User: The target is the GrpB domain of a predicted nucleotidyltransferase (UPF0157 family) from Bacillaceae.

Target sequence: MLGLNKGEVKLVPHNPEWTELFQQEKQLLNSLIGDVAVAIEHIGSTAIKGIKAKPIIDMMVGLKQLDNARDLDMRRMSEGAYYRLQRQTVEGKVIFAKFPELDSGRSTKSHYLHVVEYEGYWWKAHLKFRDRLNDNPNLAKEYEALKIKNAEKYKDDAFTYIEAKEWFVNMVIQ

Starting minibinder: GYTAKEIVEEFDVKITIEKKLGKKKAEEFDKLYEKFEKDEETDEDDKRALELLAEHHKKAIEAR

In silico complex, binder last:
């Protein structure tokens, strides 16, 4: 089962079905933005085997030019239940979140879509992180241990949880 | 789950309402949004905004 409430930090065991759920969502995204998307990748902790993760699938779409990301048709994205993050602006990235069951009164996020320049900085950084941890199970377990410790310490503070692990992410992608 | 206020404060949902629900409901949503900006909303206001978001979502996925 996918989804977290606002501000919730919860880690669950790796679910082999996450890969299939990503593939299903990739097909949907191709129907929504395939005319501008160069590639779509499964990223983040749900794409790393054998470690606990938040039950939210992070995906990354690479565009030929990032200025298309700010001009993605919001109406078309809403047809996939995707809404753009308003307040957060990381240079070189546009983030959407999916609310798949809003029509039934369930307001939880199931997916994040990271819209970046194909083969740009964030494209390479996210893939490097995923691939290095999948190639090094001990390093992946170190990451898992850090996340478990931080999730307990910041269980109602999702922002600090994310900040507290950035040093590890940066170390891996250098 | 998220309240309607939390959703509208974190995500860009406002610009898709009119296209799916029409001008009258979009104006209703705009008035609720204004209350959220002023922290003047009631629980009933948030419930109504969530109903409009749910209706919008339903129509959006039906259009696909």
């Amino acid at each position: 089962m996918l989804g977290l409430n606002k501000g919730e930090v919860k880690l669950v065991p790796h679910n082999p079905e996450w890969t299939e759920l990503f593939q299903q969502e990739k097909q949907l995204l191709n129907s929504l933005i395939g005319d501008v998307a160069v590639a779509i990748e499964h990223i983040g902790s749900t794409a790393i085997k054998g470690i606990k993760a938040k039950p939210i699938i992070d995906m990354m779409v690479g565009l030929k030019q990032l200025d298309n990301a700010r001009d993605l048709d919001m109406r078309r994205m809403s047809e996939g239940a995707y809404y753009r993050l308003q307040r957060q602006t990381v240079e070189g990235k546009v983030i959407f979140a999916k609310f798949p069951e809003l029509d039934s009164g369930r307001s939880t996020k199931s997916h994040y879509l990271h819209v970046v320049e194909y083969e740009g900085y964030w494209w390479k950084a996210h893939l490097k992180f995923r691939d290095r941890l999948n190639d090094n199970p001990n390093l992946a377990k170190e990451y898992e241990a850090l996340k478990i410790k931080n999730a307990e310490k910041y269980k109602d503070d999702a922002f600090t949880y994310i900040e507290a692990k950035e040093w590890f992410v940066n170390m891996v992608i250098q | 789950g998220y309240t309607a206020k939390e959703i509208v404060e974190e995500f860009d949902v406002k610009i898709t309402i009119e296209k799916k629900l029409g001008k009258k409901k979009a104006e209703e949503f705009d008035k609720l949004y204004e209350k959220f900006e002023k922290d003047e909303e009631t629980d009933e206001d948030d419930k109504r905004a969530l109903e409009l978001l749910a209706e919008h979502h339903k129509k959006a996925i039906e259009a696909r």

Reply: All structures and effects on binding here are a prediction model's presumably reasonable guesses, not measurements.

User: How would the first step, p.Glu9Gln with p.Lys20Phe, change the binder's engagement with the target?

Reply: It is predicted to strengthen engagement. In binder helix 2, Lys20 gives up a salt bridge with target Glu79, and the new phenylalanine rests against target Arg75. An aromatic ring may suit that arginine better than a neighboring positive charge does. Binder position 9 only grazes target Gln86 either way, though neither edit is tested alone. Both enter the working design.

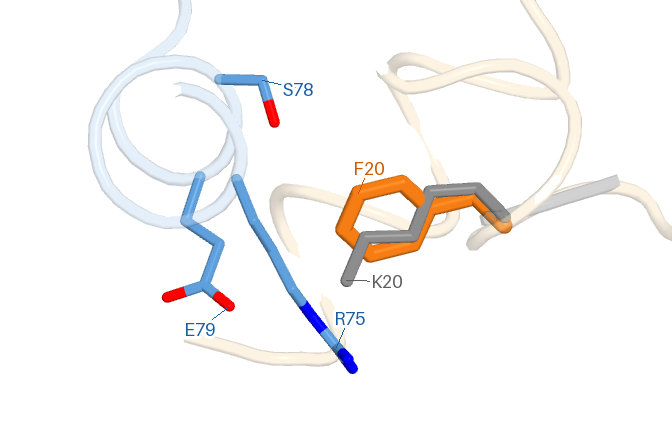
The p.Lys20Phe edit, with the old side chain gray, the new one orange, and target Arg75, Ser78 and Glu79 blue. Dashes in these pictures mark polar contacts in a single prediction; only those that persist from model to model count as bonds in the text.

User: Is binding stronger or weaker with p.Glu10Ala?

Reply: Much weaker, by prediction, so the working design keeps Glu10. This helix 1 residue shares a backbone hydrogen bond with target Gln86, which alanine preserves. Contacts shuffle elsewhere, with binder Phe20 leaving target Arg75 and binder Thr16 moving from target Met74 to Ser78, but they do not clearly explain so large a drop.

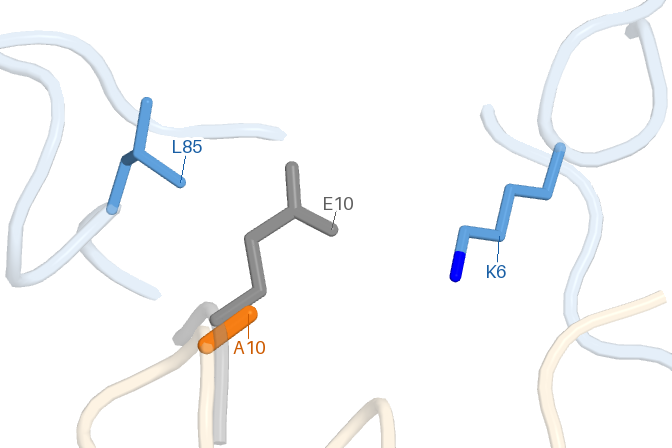
The p.Glu10Ala edit beside target Lys6 and Leu85.

User: Is p.His56Ser with p.Ala60Arg deleterious to binding?

Reply: Yes, severely so in the model, and both are dropped. In binder helix 4, His56 lies against target Tyr83 and Ala60 against target Ser78. The variant cannot be placed reliably on the target. Serine may be too short to reach the tyrosine, or arginine too bulky for the space alanine fills.

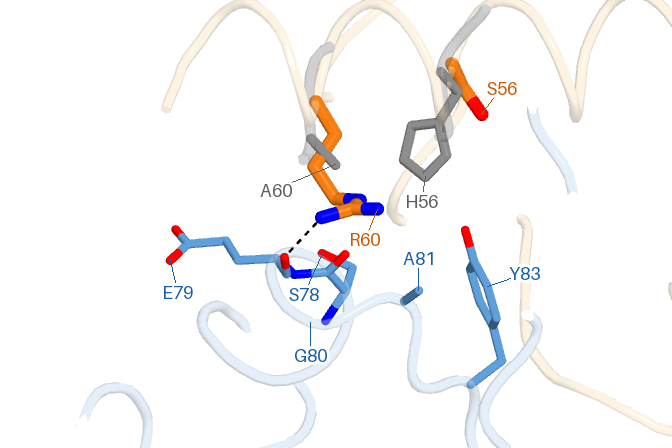
The p.His56Ser and p.Ala60Arg edits with target Ser78, Glu79 and Tyr83.

User: How does a variant with p.Glu10Tyr, p.Val13Trp, p.His57Trp and p.Ala60Asn compare with the working design?

Reply: It probably underperforms by a wide margin and is set aside. Beforehand, binder Val13 touches target Tyr83, and binder His57 sits among target Ala81, Leu102 and Asp103. Tryptophans could overcrowd those sites, but no dependable arrangement emerges, and the edits at positions 10 and 60 could matter as much.

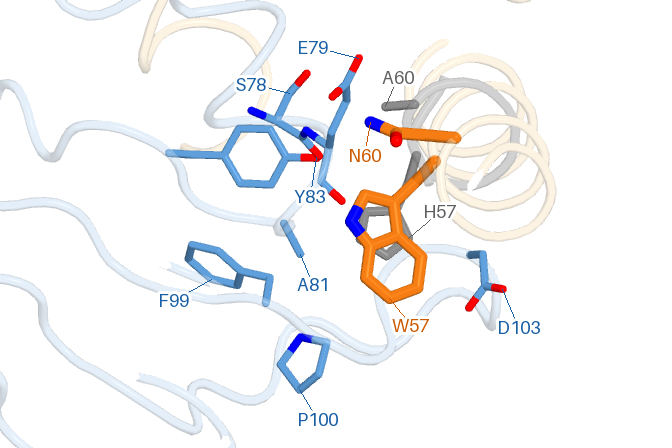
The p.His57Trp and p.Ala60Asn edits near target Ser78, Ala81, Tyr83 and Asp103.

User: What would p.His56Trp with p.His57Tyr do to engagement?

Reply: The pair is expected to weaken it greatly, so both histidines stay. They hold binder helix 4 against target Tyr83 and the target loop around Leu102. With larger rings there, the model finds no convincing fit, which suggests limited room at one or both positions.

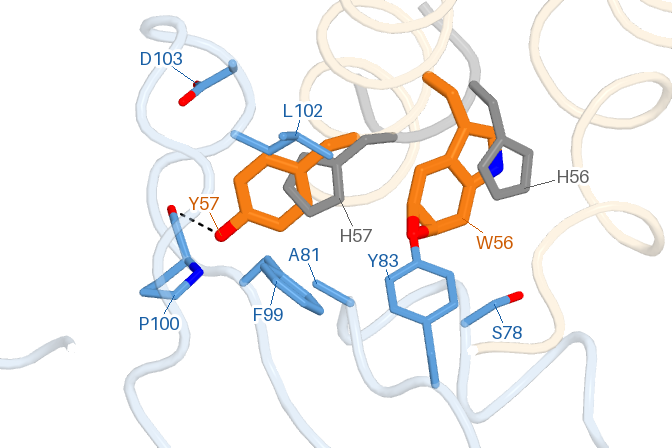
The p.His56Trp and p.His57Tyr edits with target Tyr83, Leu102 and Asp103.

User: Stronger or weaker with p.Phe11Gly and p.Ala54Arg?

Reply: Predicted binding is far weaker, and neither is kept. Binder Phe11 reaches from a loop onto a largely hydrophobic target patch that includes Tyr83, Leu85, Ala97 and Phe99. Glycine removes that ring and probably loosens the loop. Binder Ala54 touches target Asp103, but the variant's placement is too uncertain to say whether arginine could pair with that acid.

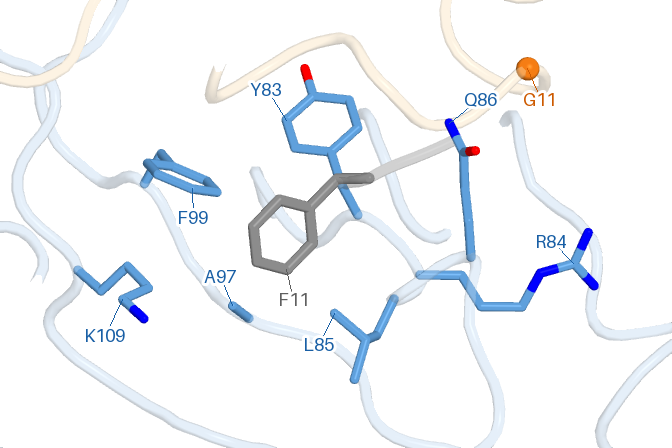
The p.Phe11Gly edit, laid onto the earlier design's pose, with target Tyr83, Leu85, Ala97 and Phe99.

User: Are p.Gly1Leu, p.Tyr2Thr, p.Val8His and p.Gln9Ser together deleterious?

Reply: Yes, they are predicted to be highly deleterious, and the working design stands. Binder Tyr2 normally lies against target Lys6, Phe99, Ser107 and Lys109, while binder Gly1 and Val8 make backbone hydrogen bonds to target Asn5 and Gln86, respectively. Losing the tyrosine ring is a plausible cause, but the edits come together and yield no trustworthy complex.

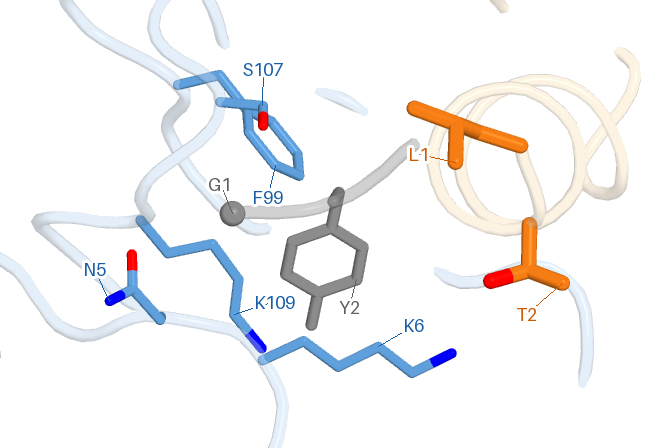
The p.Gly1Leu and p.Tyr2Thr edits, laid onto the earlier design's pose, with target Asn5, Lys6, Phe99 and Ser107.

User: Evaluate p.Phe11Tyr with p.Phe20Gln against the working design.

Reply: This variant probably underperforms, so both phenylalanines remain. Binder Tyr11 covers the same patch and adds a hydrogen bond to target Lys109, but binder Gln20 loses the packing against target Arg75 and finds no lasting partner. The cost may come from that loss, from partly burying the tyrosine hydroxyl, or both.

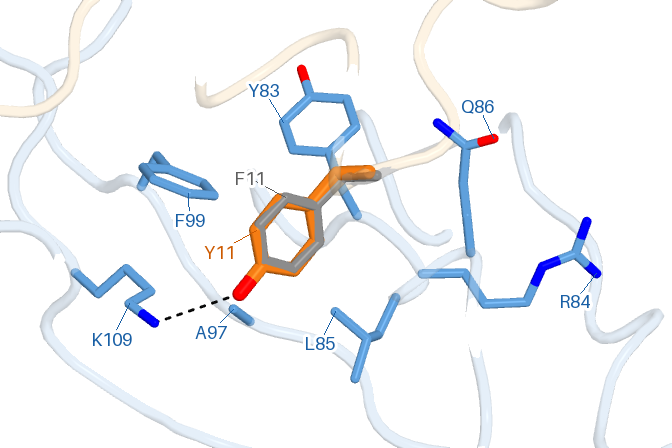
The p.Phe11Tyr edit among target Tyr83, Leu85, Phe99 and Lys109.

User: How would p.Asp46Tyr change engagement?

Reply: It strengthens computed engagement and joins the working design. Neither residue at this helix 4 position stays in contact with the target, so the effect is presumably indirect. Elsewhere, binder Thr16 gains packing against target Ser78, and binder His57 gains hydrogen bonds to target Tyr83 and the Pro100 backbone. Other contacts disappear, however, leaving the reason unclear.

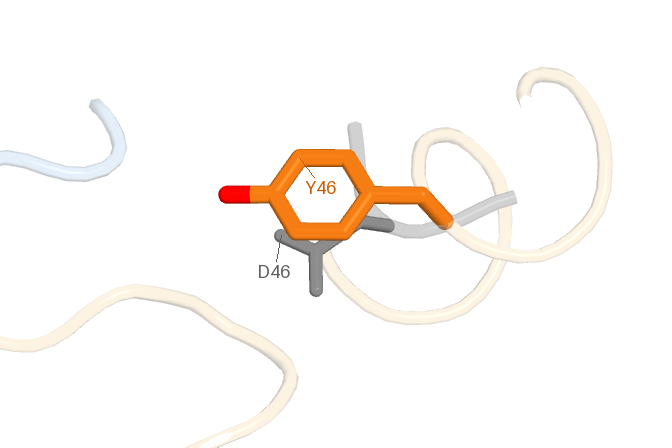
The p.Asp46Tyr edit, with no target residue close enough to draw.

User: Which word fits binding with p.Gly1Met, p.Tyr2Leu, p.Lys19Glu and p.Ala54Ile: stronger or weaker?

Reply: Weaker, by a large predicted margin, so none carries forward. Binder Leu2 has a backbone hydrogen bond to target Ser107 but lacks tyrosine's packing against target Lys6 and Phe99. Binder Met1 loses the bond to target Asn5, while positions 19 and 54 keep much the same contacts. A looser hold at the binder's N-terminus may be responsible.

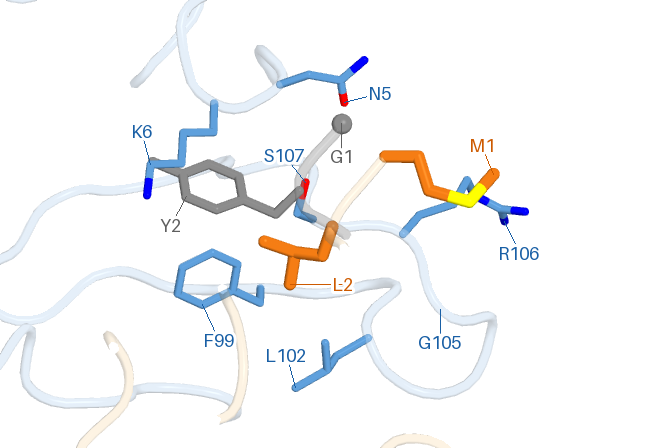
The p.Gly1Met and p.Tyr2Leu edits near target Asn5, Lys6, Phe99 and Ser107.

User: Is p.Tyr2Met alone deleterious?

Reply: Yes, according to the prediction, so Tyr2 stays. Methionine still reaches target Phe99 and has a backbone hydrogen bond to target Ser107, but no longer rests against target Lys6. This step isolates the position and suggests that a broad ring spans Lys6 and Phe99 better than a flexible chain does.

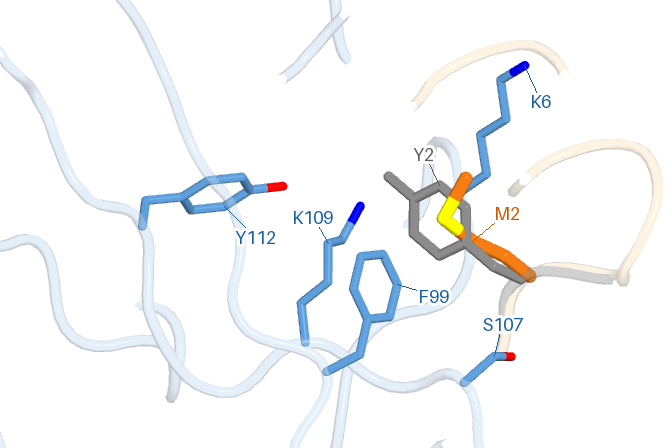
The p.Tyr2Met edit with target Lys6, Phe99 and Ser107.

User: How do p.Ile7Phe, p.Asp12Glu, p.Ile15Ser and p.Lys19Asp together compare with the working design?

Reply: They probably outperform it, and all are adopted. In binder helix 1, Ile7 hardly reaches the target, whereas Phe7 settles against target Tyr83, Phe99 and Leu102. Binder Glu12 preserves the salt bridge and backbone pairing with target Arg84. Binder Ser15 largely withdraws from target Met74, and binder Asp19 gains a backbone hydrogen bond to target Arg75. Better coverage of the hydrophobic patch could explain the gain, but no edit can be credited separately.

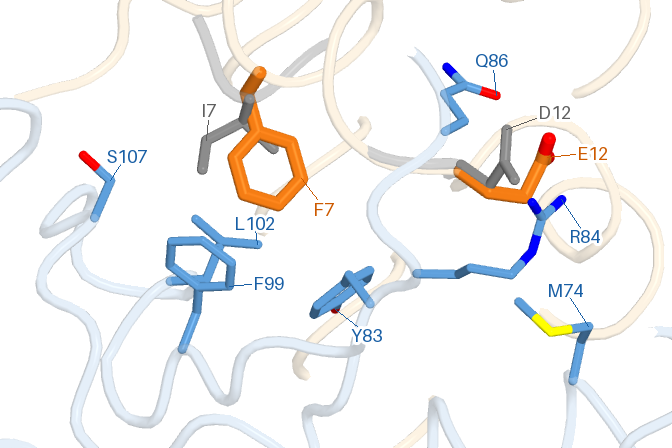
The p.Ile7Phe and p.Asp12Glu edits with target Tyr83, Arg84, Phe99 and Leu102.

User: What does p.Thr16Asn do to engagement?

Reply: It sharply weakens modelled engagement and is not retained. Thr16, in a binder loop, leans on target Met74, while asparagine only brushes target Met74, Arg75 and Ser78. Binder Phe20 also loses contact with that serine. Threonine's methyl group probably suits the nonpolar methionine better than a polar amide does.

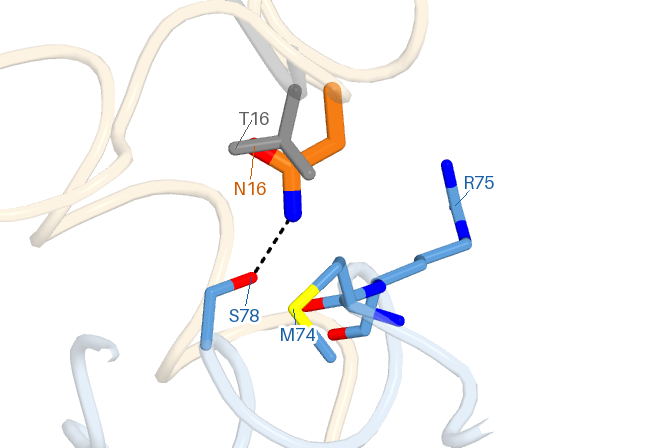
The p.Thr16Asn edit beside target Met74, Arg75 and Ser78.

User: Is binding stronger or weaker with p.Glu12Asp and p.Leu50Phe?

Reply: Stronger, the model predicts, and both enter the working design. Binder position 12 returns to aspartate with the same kinds of contact to target Arg84. In binder helix 4, Leu50 has no consistent target partner, but Phe50 reaches target Asp103 and Ser104. The larger ring plausibly extends the interface along that loop, although the shorter acid may also contribute.

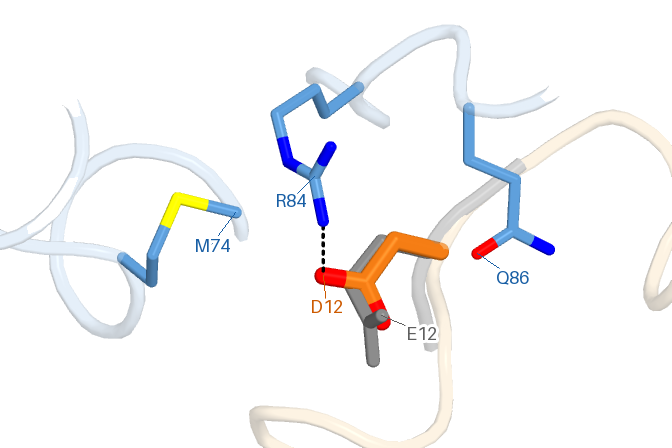
The p.Glu12Asp edit with target Met74, Arg84 and Gln86.

User: Is p.Asp12Gly with p.His56Tyr deleterious?

Reply: Yes, predicted binding falls steeply, so neither is adopted. Binder Gly12 loses both the salt bridge and the backbone pairing with target Arg84. The binder shifts, and its Val8 and Gln9 lose their backbone hydrogen bonds to target Gln86. Binder Tyr56 still meets target Tyr83 and adds a hydrogen bond to target Ser78. Losing the Arg84 anchor seems a likely cause, but tyrosine's bulk could also drive the shift.

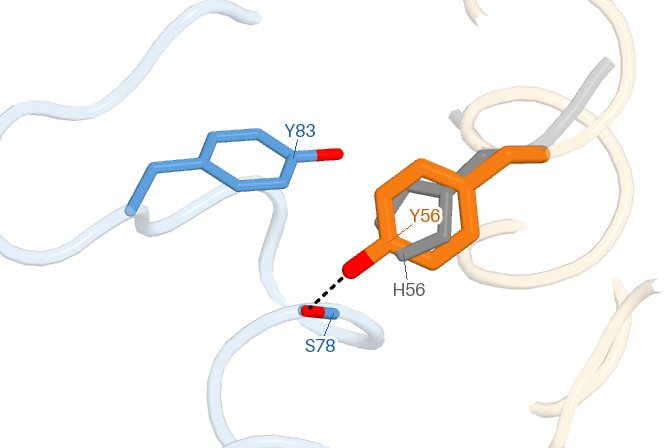
The p.His56Tyr edit beside target Ser78 and Tyr83.

User: Evaluate p.Gly1Leu with p.Ala60Asn against the working design.

Reply: The pair probably underperforms it badly and is left out. Binder position 1 only skims the target before and after. Binder Asn60 adds hydrogen bonds to target Ser78 and Tyr83, yet binder His56 and Ile61 lose their packing against target Tyr83 and Ala81, respectively. A larger residue at 60 may wedge helix 4 away, which fits the earlier arginine and asparagine variants, though none changes this position alone.

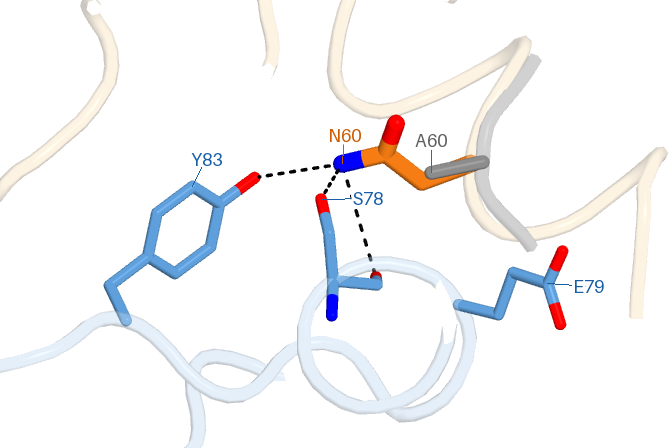
The p.Ala60Asn edit with target Ser78, Glu79 and Tyr83.

User: How would p.Arg64Asp change engagement?

Reply: It is expected to weaken it, so Arg64 remains. This arginine at the binder's C-terminus lies along target Leu28 and Glu79. Aspartate gives up that packing and brings a negative charge close to Glu79, where it is probably repelled.

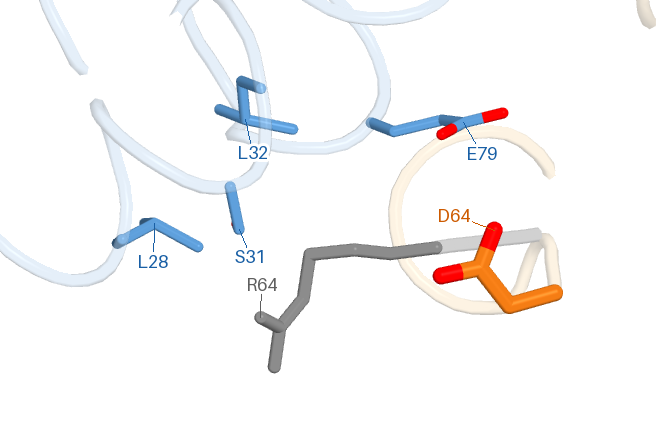
The p.Arg64Asp edit near target Leu28, Leu32 and Glu79.

User: Stronger or weaker with p.Val8Ser, p.Phe11Thr, p.Phe20Arg and p.His57Met?

Reply: Far weaker in the prediction, leaving the working design unchanged. The binder loses the Phe11 ring from the hydrophobic patch, the Phe20 ring from target Arg75, Ser78 and Glu79, and the His57 side chain that hydrogen-bonds to the backbone of target Phe99. The model cannot settle on a placement, so these losses cannot be weighed separately.

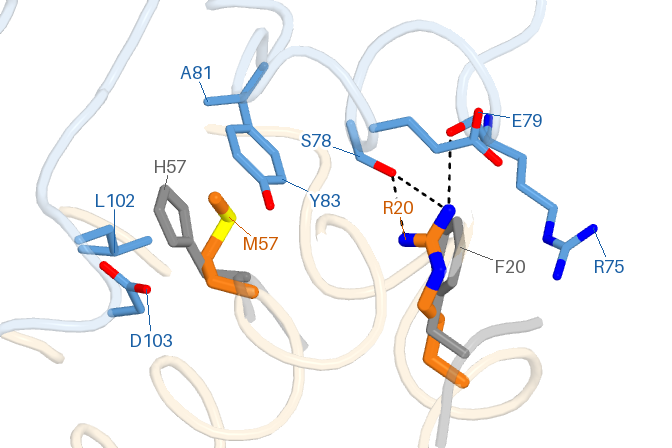
The p.Phe20Arg and p.His57Met edits with target Arg75, Glu79, Tyr83 and Leu102.

User: Which design ranks highest overall?

Reply: The working design after p.Glu12Asp and p.Leu50Phe, which ranks far above the start and has a confidently predicted interface. Its net edits are p.Ile7Phe, p.Glu9Gln, p.Ile15Ser, p.Lys19Asp, p.Lys20Phe, p.Asp46Tyr and p.Leu50Phe.

Its sequence: GYTAKEFVQEFDVKSTIEDFLGKKKAEEFDKLYEKFEKDEETDEDYKRAFELLAEHHKKAIEAR

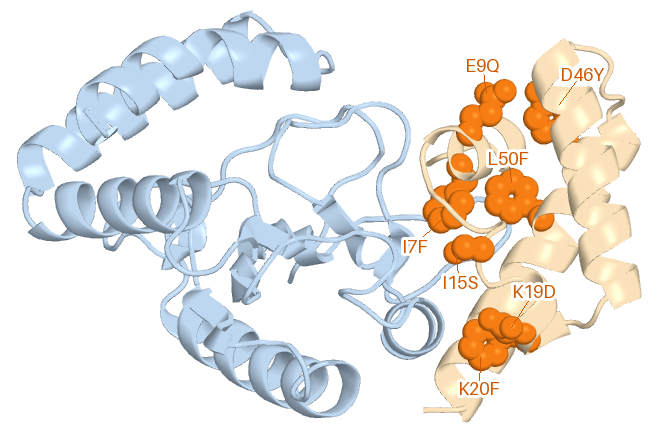
The whole final complex, with the target pale blue, the binder pale orange, and side chains that differ from the start as orange spheres.

User: What does this target want from a binder?

Reply: The predictions favor aromatic rings around target Tyr83 and Phe99, supplied by binder Phe7 and Phe11, with Tyr2 extending toward target Lys6. Alongside, they favor an acid at binder position 12 to pair with target Arg84, and a binder backbone at positions 8 to 11 placed to hydrogen-bond with target Gln86.

Along the target helix from Met74 to Glu79, the preferred design offers threonine at 16, phenylalanine at 20, a small alanine at 60 and arginine at 64. It keeps histidines at 56 and 57 by target Tyr83 and puts Phe50 against the target's Asp103 loop. Binder Glu10 and Tyr46 are also favored, for reasons the contacts leave open.

The predictions argue against removing the interface rings, replacing Thr16 with asparagine, or putting an acid at 64 beside target Glu79. They also caution against larger side chains at 56, 57 and 60, even ones that add hydrogen bonds, though that evidence comes only from combined edits.